The target was a type II toxin-antitoxin system RelE/ParE family toxin from Streptomycetaceae.

Target sequence: MAGGGPGAGYSIEIGPEVREWLQQCPLPEYRAVERAADRLVEDGELLSFPLSSHLGGGLRELRVGPMRITYWLAPGRRAVLADGLP

Starting antibody Fv, with heavy (HC) and light (LC) chains each numbered sequentially: VH: QVQLVQSGAEVKKPGSSVKVSCKASGGTISKYLISWVRQAPGQGLEWMGWIFSDVLFKNYAQKFQGRVIITADESSNTAYMELNSLKSEDTAVYYCAKTYSPKGSGNSSYGGFALDIWGQGTMVTVSS VL: DIVLTQTPLSLPVSLGDQASISCRSSQSLLDDDGNIILHWYLQKPGQSPKLLIYKTSNRASGVPDRFSGSGSGTDFTLKISRVEAEDLGVYFCSQLREDFPYTFGAGTKLELK

Modelled complex:
Amino acid sequence: MAGGGPGAGYSIEIGPEVREWLQQCPLPEYRAVERAADRLVEDGELLSFPLSSHLGGGLRELRVGPMRITYWLAPGRRAVLADGLP
Amino acid sequence: QVQLVQSGAEVKKPGSSVKVSCKASGGTISKYLISWVRQAPGQGLEWMGWIFSDVLFKNYAQKFQGRVIITADESSNTAYMELNSLKSEDTAVYYCAKTYSPKGSGNSSYGGFALDIWGQGTMVTVSS
Amino acid sequence: DIVLTQTPLSLPVSLGDQASISCRSSQSLLDDDGNIILHWYLQKPGQSPKLLIYKTSNRASGVPDRFSGSGSGTDFTLKISRVEAEDLGVYFCSQLREDFPYTFGAGTKLELK
């Protein structure tokens, strides 16, 4: 979700693999991912444990329950969510 | 300000279970990283585990893995800690505590996961 | 698990004394992001612990400036420049390094001589 106001945070870009997975996941898990993504919009590179961890090489992992969503922070304050594991 | 109010003291027999509640006021429990910490009489503090239910996160100390269940109920704004297979050495005061979140950040790591608001404690006595 | 060793375990003082409490960790508390996550709590008799110092040196809201924290790596110190009656109780250090469980020191009891 893109930031909406003055001094807005990151925008979220969802890759096709993550999008397909989100379309199939149960509502509670989807809502939890949505809440975690909202935190990523606000905090950007400062998002940290327990919601996020570094995987090395600029790659990061968003952590929501048992779910792991690989992402990186791209130029233009964009967070690109590329791959997910249940 | 946020307050955490815990359920009352309990006396239990070995082998039984206890479930302690921790109700928040002045805030929403699911938006906090809530820890459970216990203190046996005359002893120090022992972290048991924590929950951040907004993102389906919970983690238990290895010592309690398999015996402790930490949950939260958003509708009642209450966190719970259940400890099973009680032994006499589980006699302790049990606390819930909220992790510090710096004003406006929403991220507990900025405060280094310090426990800034504590419940009043719940004495659990396990005696045969 | 990271072990925090507090010294002394008991610290007898007179009101007005300067007091110094040590906390030593079994491993460096400097995490991969450069954070040092060491906190201090005071527990008065019959009360819940109260946060005094977070992240080594930051005083929590409402904590008097006679309390100060310092240290780095494995060695940390809490100082009280002038002990008052309300400062009596048990002081705990605590830590959370990213991959380790939250642990506490055994406590230092600050008490009157």

All structures and binding outcomes here were predicted from modeled complexes, not measured.

## Round 1: HC position 55

HC Val55Phe brought a large predicted improvement on the starting design. In CDR-H2, valine had packed against target Ala36 and Leu51 and made a backbone-to-backbone hydrogen bond with Gly65. Phenylalanine kept all of these and also reached Arg35 and Arg39 on the target helix. A flat ring can lie against the long stems of arginines, which probably helped it fill this site.

Nearby, HC Phe57 gained target Arg63, Val64 and Gly65, while HC Trp50 lost Phe49 and HC Phe52 lost Arg39 and Leu51. This variant became the parent sequence.

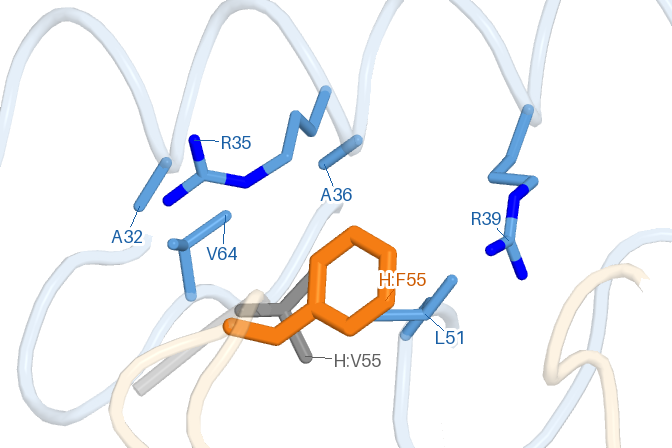
HC Val55Phe near target Arg35, Ala36, Arg39 and Leu51, with the old side chain gray, the new one orange and target residues blue. These views use one predicted model apiece and draw its polar contacts as dashes; the text counts only contacts that most of the models share.

## Round 2: HC position 113

With HC Phe113Val, the modeled interface was about as good as that of the parent sequence. The CDR-H3 phenylalanine had covered target Phe49 and Pro50, whereas valine reached only Phe49. HC Leu33 picked up Pro50 and HC Trp50 regained Phe49, so neighbors may have compensated for the smaller side chain. The swap was not kept.

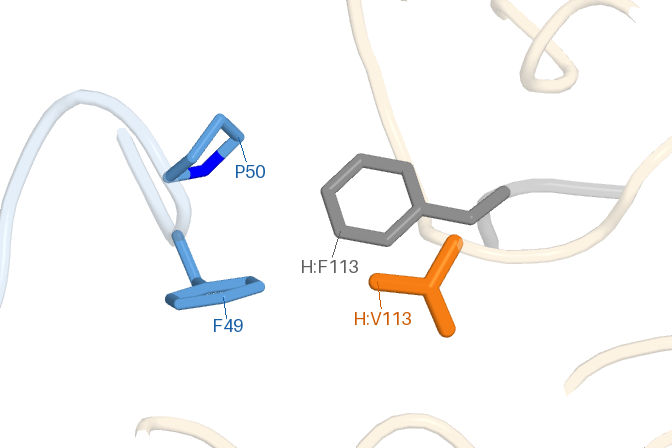
HC Phe113Val beside target Phe49 and Pro50.

## Round 3: HC position 55

According to the model, HC Phe55Trp severely impaired recognition of the target. No reliable pose emerged, so tryptophan's contacts could not be compared with phenylalanine's. Its double ring may have been too bulky for the space between the target helix and Leu51. Phenylalanine stayed.

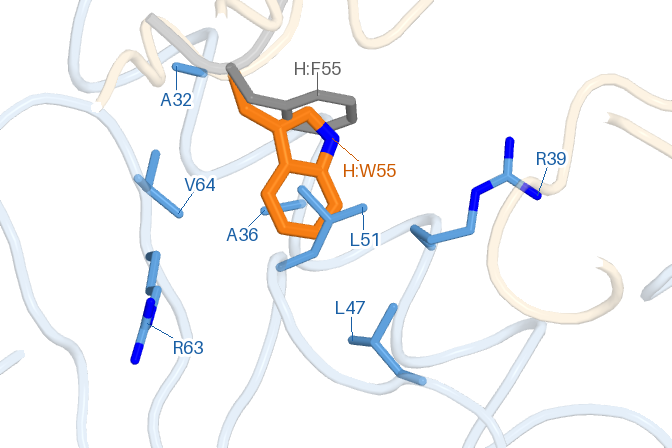
HC Phe55Trp among target residues including Ala36, Arg39 and Leu51.

## Round 4: HC position 57

The thing to know about HC Phe57Leu is that it strengthened the predicted interaction. Leucine packed against the same target residues as phenylalanine: Pro50, Arg63, Val64 and Gly65. The differences lay nearby, where HC Leu33 gained Pro50 and HC Leu56 formed a backbone hydrogen bond with Gly65.

A smaller, branched hydrophobic side chain plausibly let CDR-H2 settle more snugly without giving up any partner. The swap joined HC Phe55 in the parent sequence.

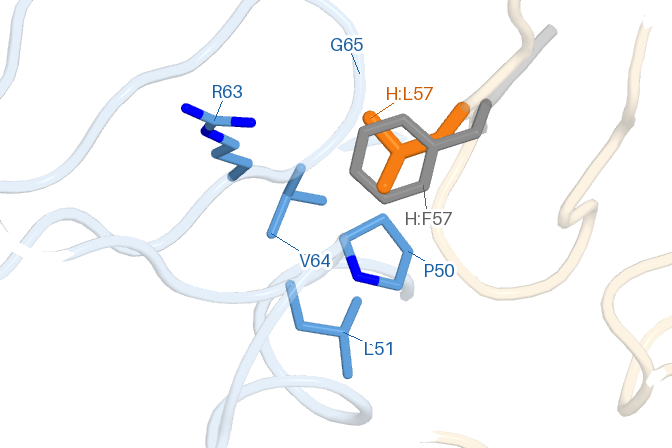
HC Phe57Leu with target Pro50, Arg63, Val64 and Gly65.

## Round 5: LC position 33

Predicted affinity after LC Asp33Glu turned out essentially unchanged. The CDR-L1 aspartate had hydrogen-bonded to target His54, while glutamate, with the same charge and an extra methylene, only grazed it. That bond apparently contributed little, and the swap was set aside.

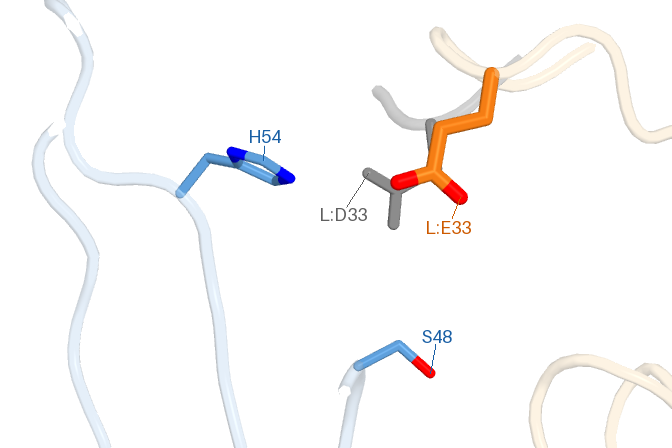
LC Asp33Glu near target Ser48 and His54.

## Round 6: HC position 56

The outcome of HC Leu56Ala was a large loss in modeled engagement of the target. Leucine had rested against Glu29 and Ala32 on the target helix. Alanine kept the backbone hydrogen bond with Gly65 but reached neither helix residue, and a new contact between LC Asp32 and target His54 did not make up the difference.

Since the backbone bond survived, the loss most likely came from side-chain packing. Even a charged residue such as glutamate offers methylene groups for a leucine to cover. Leucine was retained.

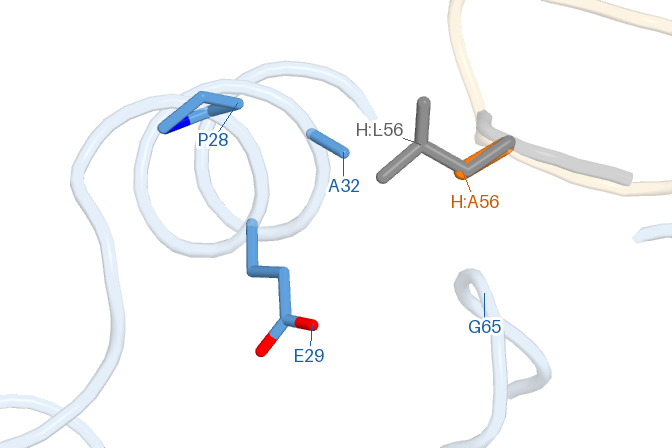
HC Leu56Ala with target Glu29, Ala32 and Gly65.

## Round 7: HC position 55

HC Phe55Ser marked a steep predicted regression from the parent sequence. Serine preserved the backbone bond with target Gly65 but gave up the packing against Arg35, Ala36, Arg39 and Leu51. Target Arg39 instead met HC Phe52 and formed a salt bridge with HC Asp54, which did not rescue the design.

Together, the variants suggested a size optimum: serine was too small and polar, valine underfilled the site, and tryptophan probably overfilled it. Phenylalanine remained.

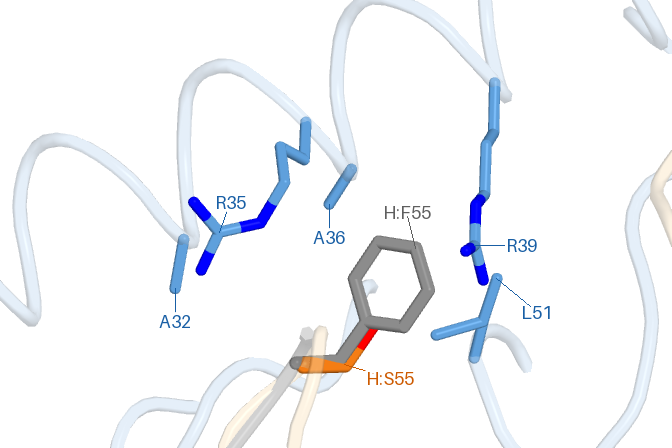
HC Phe55Ser facing target Arg35, Ala36, Arg39 and Leu51.

## Round 8: HC position 106

The computed interface for HC Gly106Asn was roughly equal to that of the parent sequence. In CDR-H3, glycine had only brushed target Arg39, and asparagine did no more despite its amide group. HC Tyr110 gained a hydrogen bond to target Asp43, with no evident benefit. The swap was dropped.

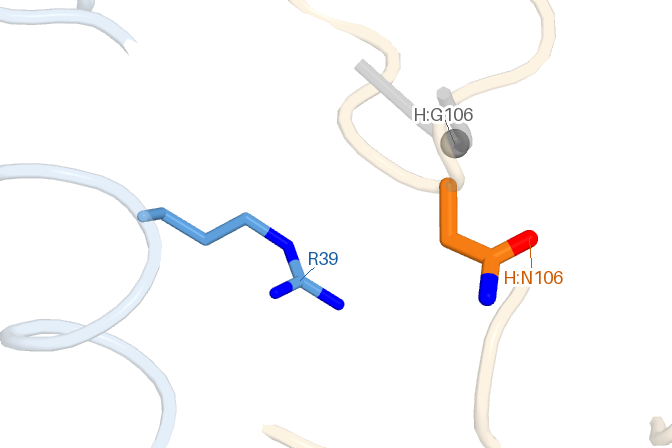
HC Gly106Asn near target Arg39.

## Round 9: HC position 101

In the model, HC Ser101Tyr left recognition of the target about where it was. Neither residue made a lasting target contact from this CDR-H3 position, although LC Asp32 gained one with target His54. The added ring seemingly had no surface to cover, and serine stayed.

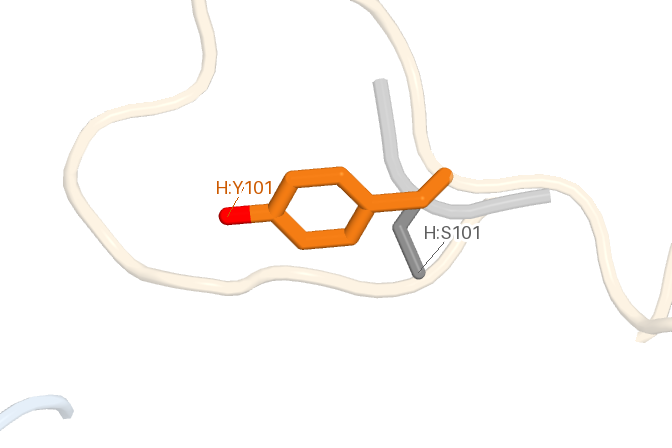
HC Ser101Tyr, with no target residue close enough to draw.

## Round 10: LC position 32

LC Asp32Ser left the predicted interaction largely alone. The CDR-L1 aspartate had been at the very edge of target His54, and serine made no consistent contact. Neither the negative charge nor that faint touch appeared to matter much. The parent sequence stood.

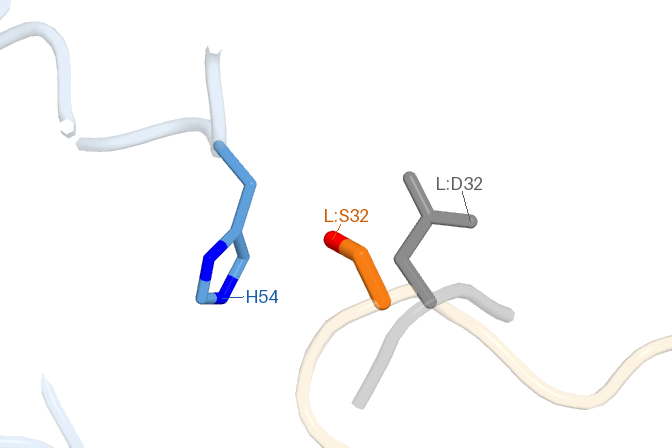
LC Asp32Ser near target His54.

## Round 11: HC position 105

Expected affinity following HC Ser105Gly was about the same. Neither serine nor glycine held a contact with the target. Glycine allows a backbone more freedom, but any extra flexibility in this part of CDR-H3 had no visible effect, and the swap was not adopted.

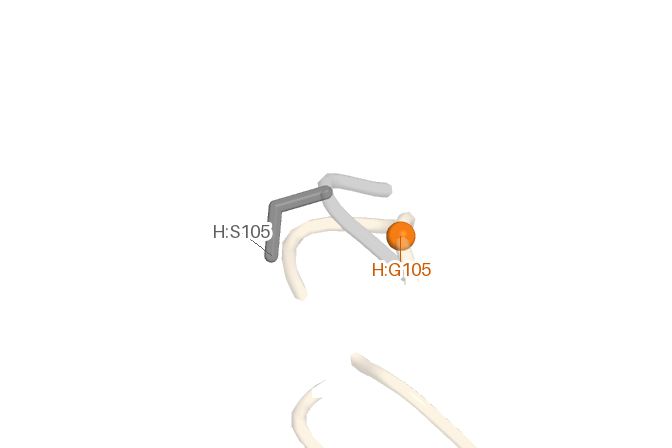
HC Ser105Gly, with the old binder laid onto the new pose and no target residue close enough to draw.

## Round 12: HC position 110

For modeled engagement of the target, HC Tyr110Asn amounted to no real change. The CDR-H3 tyrosine had packed against Leu46 in a target loop, and the shorter, polar asparagine lost that contact. HC Asn107 also lost its hydrogen bond to target Asp43, while LC Glu98 gained a salt bridge with target Arg63. Either these changes offset each other or none weighed much. Tyrosine was kept.

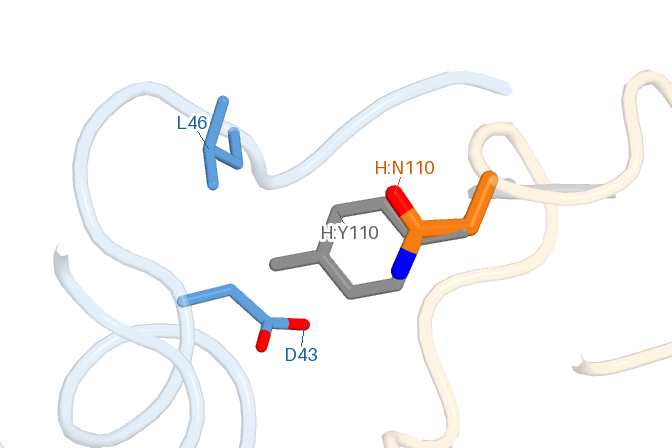
HC Tyr110Asn beside target Asp43 and Leu46.

## Round 13: LC position 98

LC Glu98Gly registered as no predicted change from the parent sequence. The CDR-L3 glutamate had packed against target Phe49, which glycine scarcely reached. Removing the whole side chain at so little cost suggested that this contact was dispensable. The swap was not carried forward.

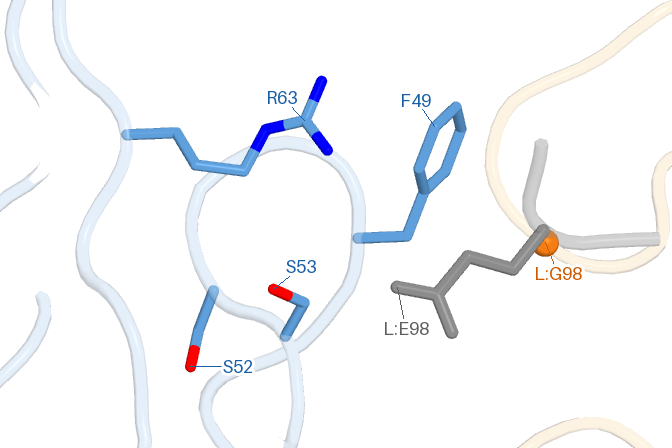
LC Glu98Gly near target Phe49, Ser52, Ser53 and Arg63.

## Round 14: HC position 56

With HC Leu56Gly, the predicted interface was far worse than that of the parent sequence. Glycine lost the packing against target Glu29 and Ala32, and the backbone bond with Gly65 faded to a marginal contact. Added flexibility may have loosened the loop, but alanine had also fared badly with that bond intact, so missing side-chain packing was the likelier common cause. Leucine stayed.

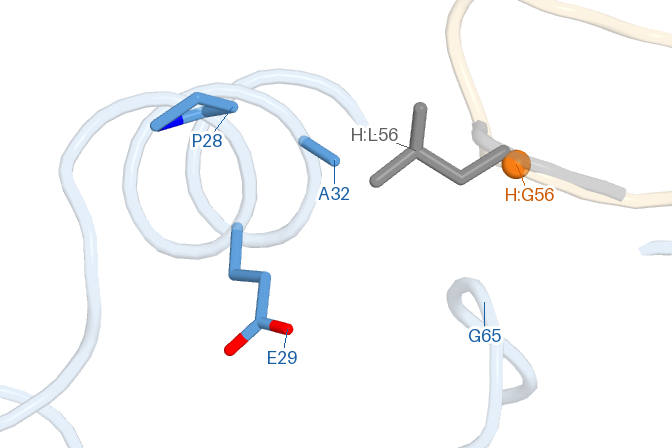
HC Leu56Gly with target Glu29, Ala32 and Gly65.

## Round 15: LC position 96

By the model's account, LC Leu96Tyr made little difference to recognition of the target. The CDR-L3 leucine had only skimmed target Phe49, whereas tyrosine packed against it, and LC Glu98 formed a salt bridge with target Arg63. Both looked chemically favorable, so the contacts did not explain the flat result. The swap was not kept.

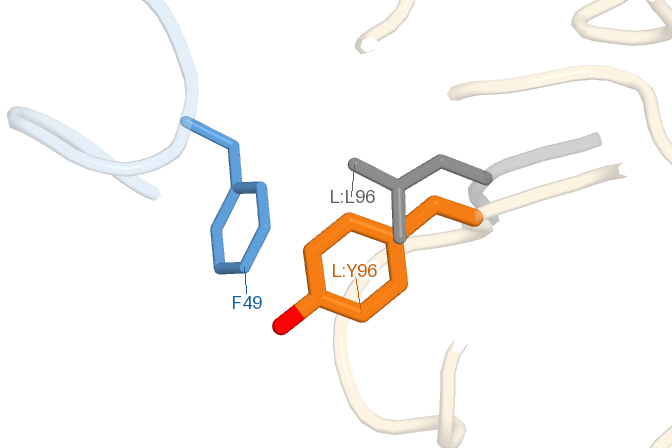
LC Leu96Tyr beside target Phe49.

## What the predictions favored

The best design overall carried HC Val55Phe/Phe57Leu. It was predicted to be far better than the start, with a confidently modeled interface.

Final sequence: VH: QVQLVQSGAEVKKPGSSVKVSCKASGGTISKYLISWVRQAPGQGLEWMGWIFSDFLLKNYAQKFQGRVIITADESSNTAYMELNSLKSEDTAVYYCAKTYSPKGSGNSSYGGFALDIWGQGTMVTVSS VL: DIVLTQTPLSLPVSLGDQASISCRSSQSLLDDDGNIILHWYLQKPGQSPKLLIYKTSNRASGVPDRFSGSGSGTDFTLKISRVEAEDLGVYFCSQLREDFPYTFGAGTKLELK

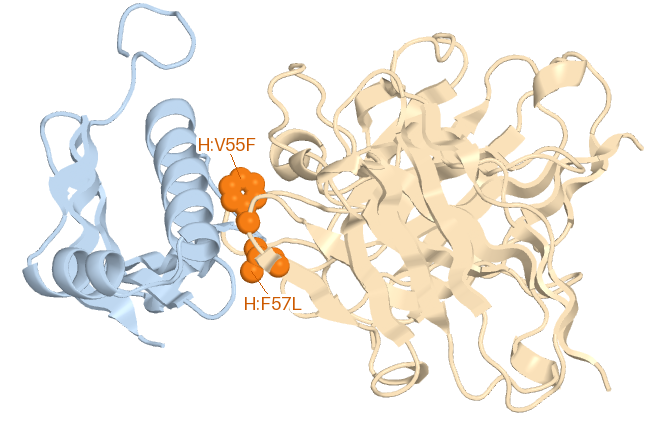
The whole final complex, with the target pale blue, the binder pale orange and side chains that differ from the start as orange spheres.

The predictions favored a run of well-fitted hydrophobic side chains in CDR-H2. HC position 55 suited phenylalanine, lying against target Arg35, Ala36, Arg39 and Leu51. HC position 56 needed leucine's reach to target Glu29 and Ala32. HC position 57 preferred leucine to phenylalanine against target Pro50, Arg63, Val64 and Gly65.

Backbone hydrogen bonds from HC Phe55 and Leu56 to target Gly65 accompanied this packing but could not replace it. The final model also held a salt bridge from HC Asp54 to target Arg35 and hydrogen bonds from HC Asn107 and Ser109 to target Asp43 and Ser48, though those binder positions were never varied.

The CDR-H3 and LC positions tested tolerated their swaps without gain, even when contacts with target Phe49 or His54 changed. The choices to avoid, by these predictions, were serine or tryptophan at HC position 55, where valine also fell well short, and alanine or glycine at HC position 56.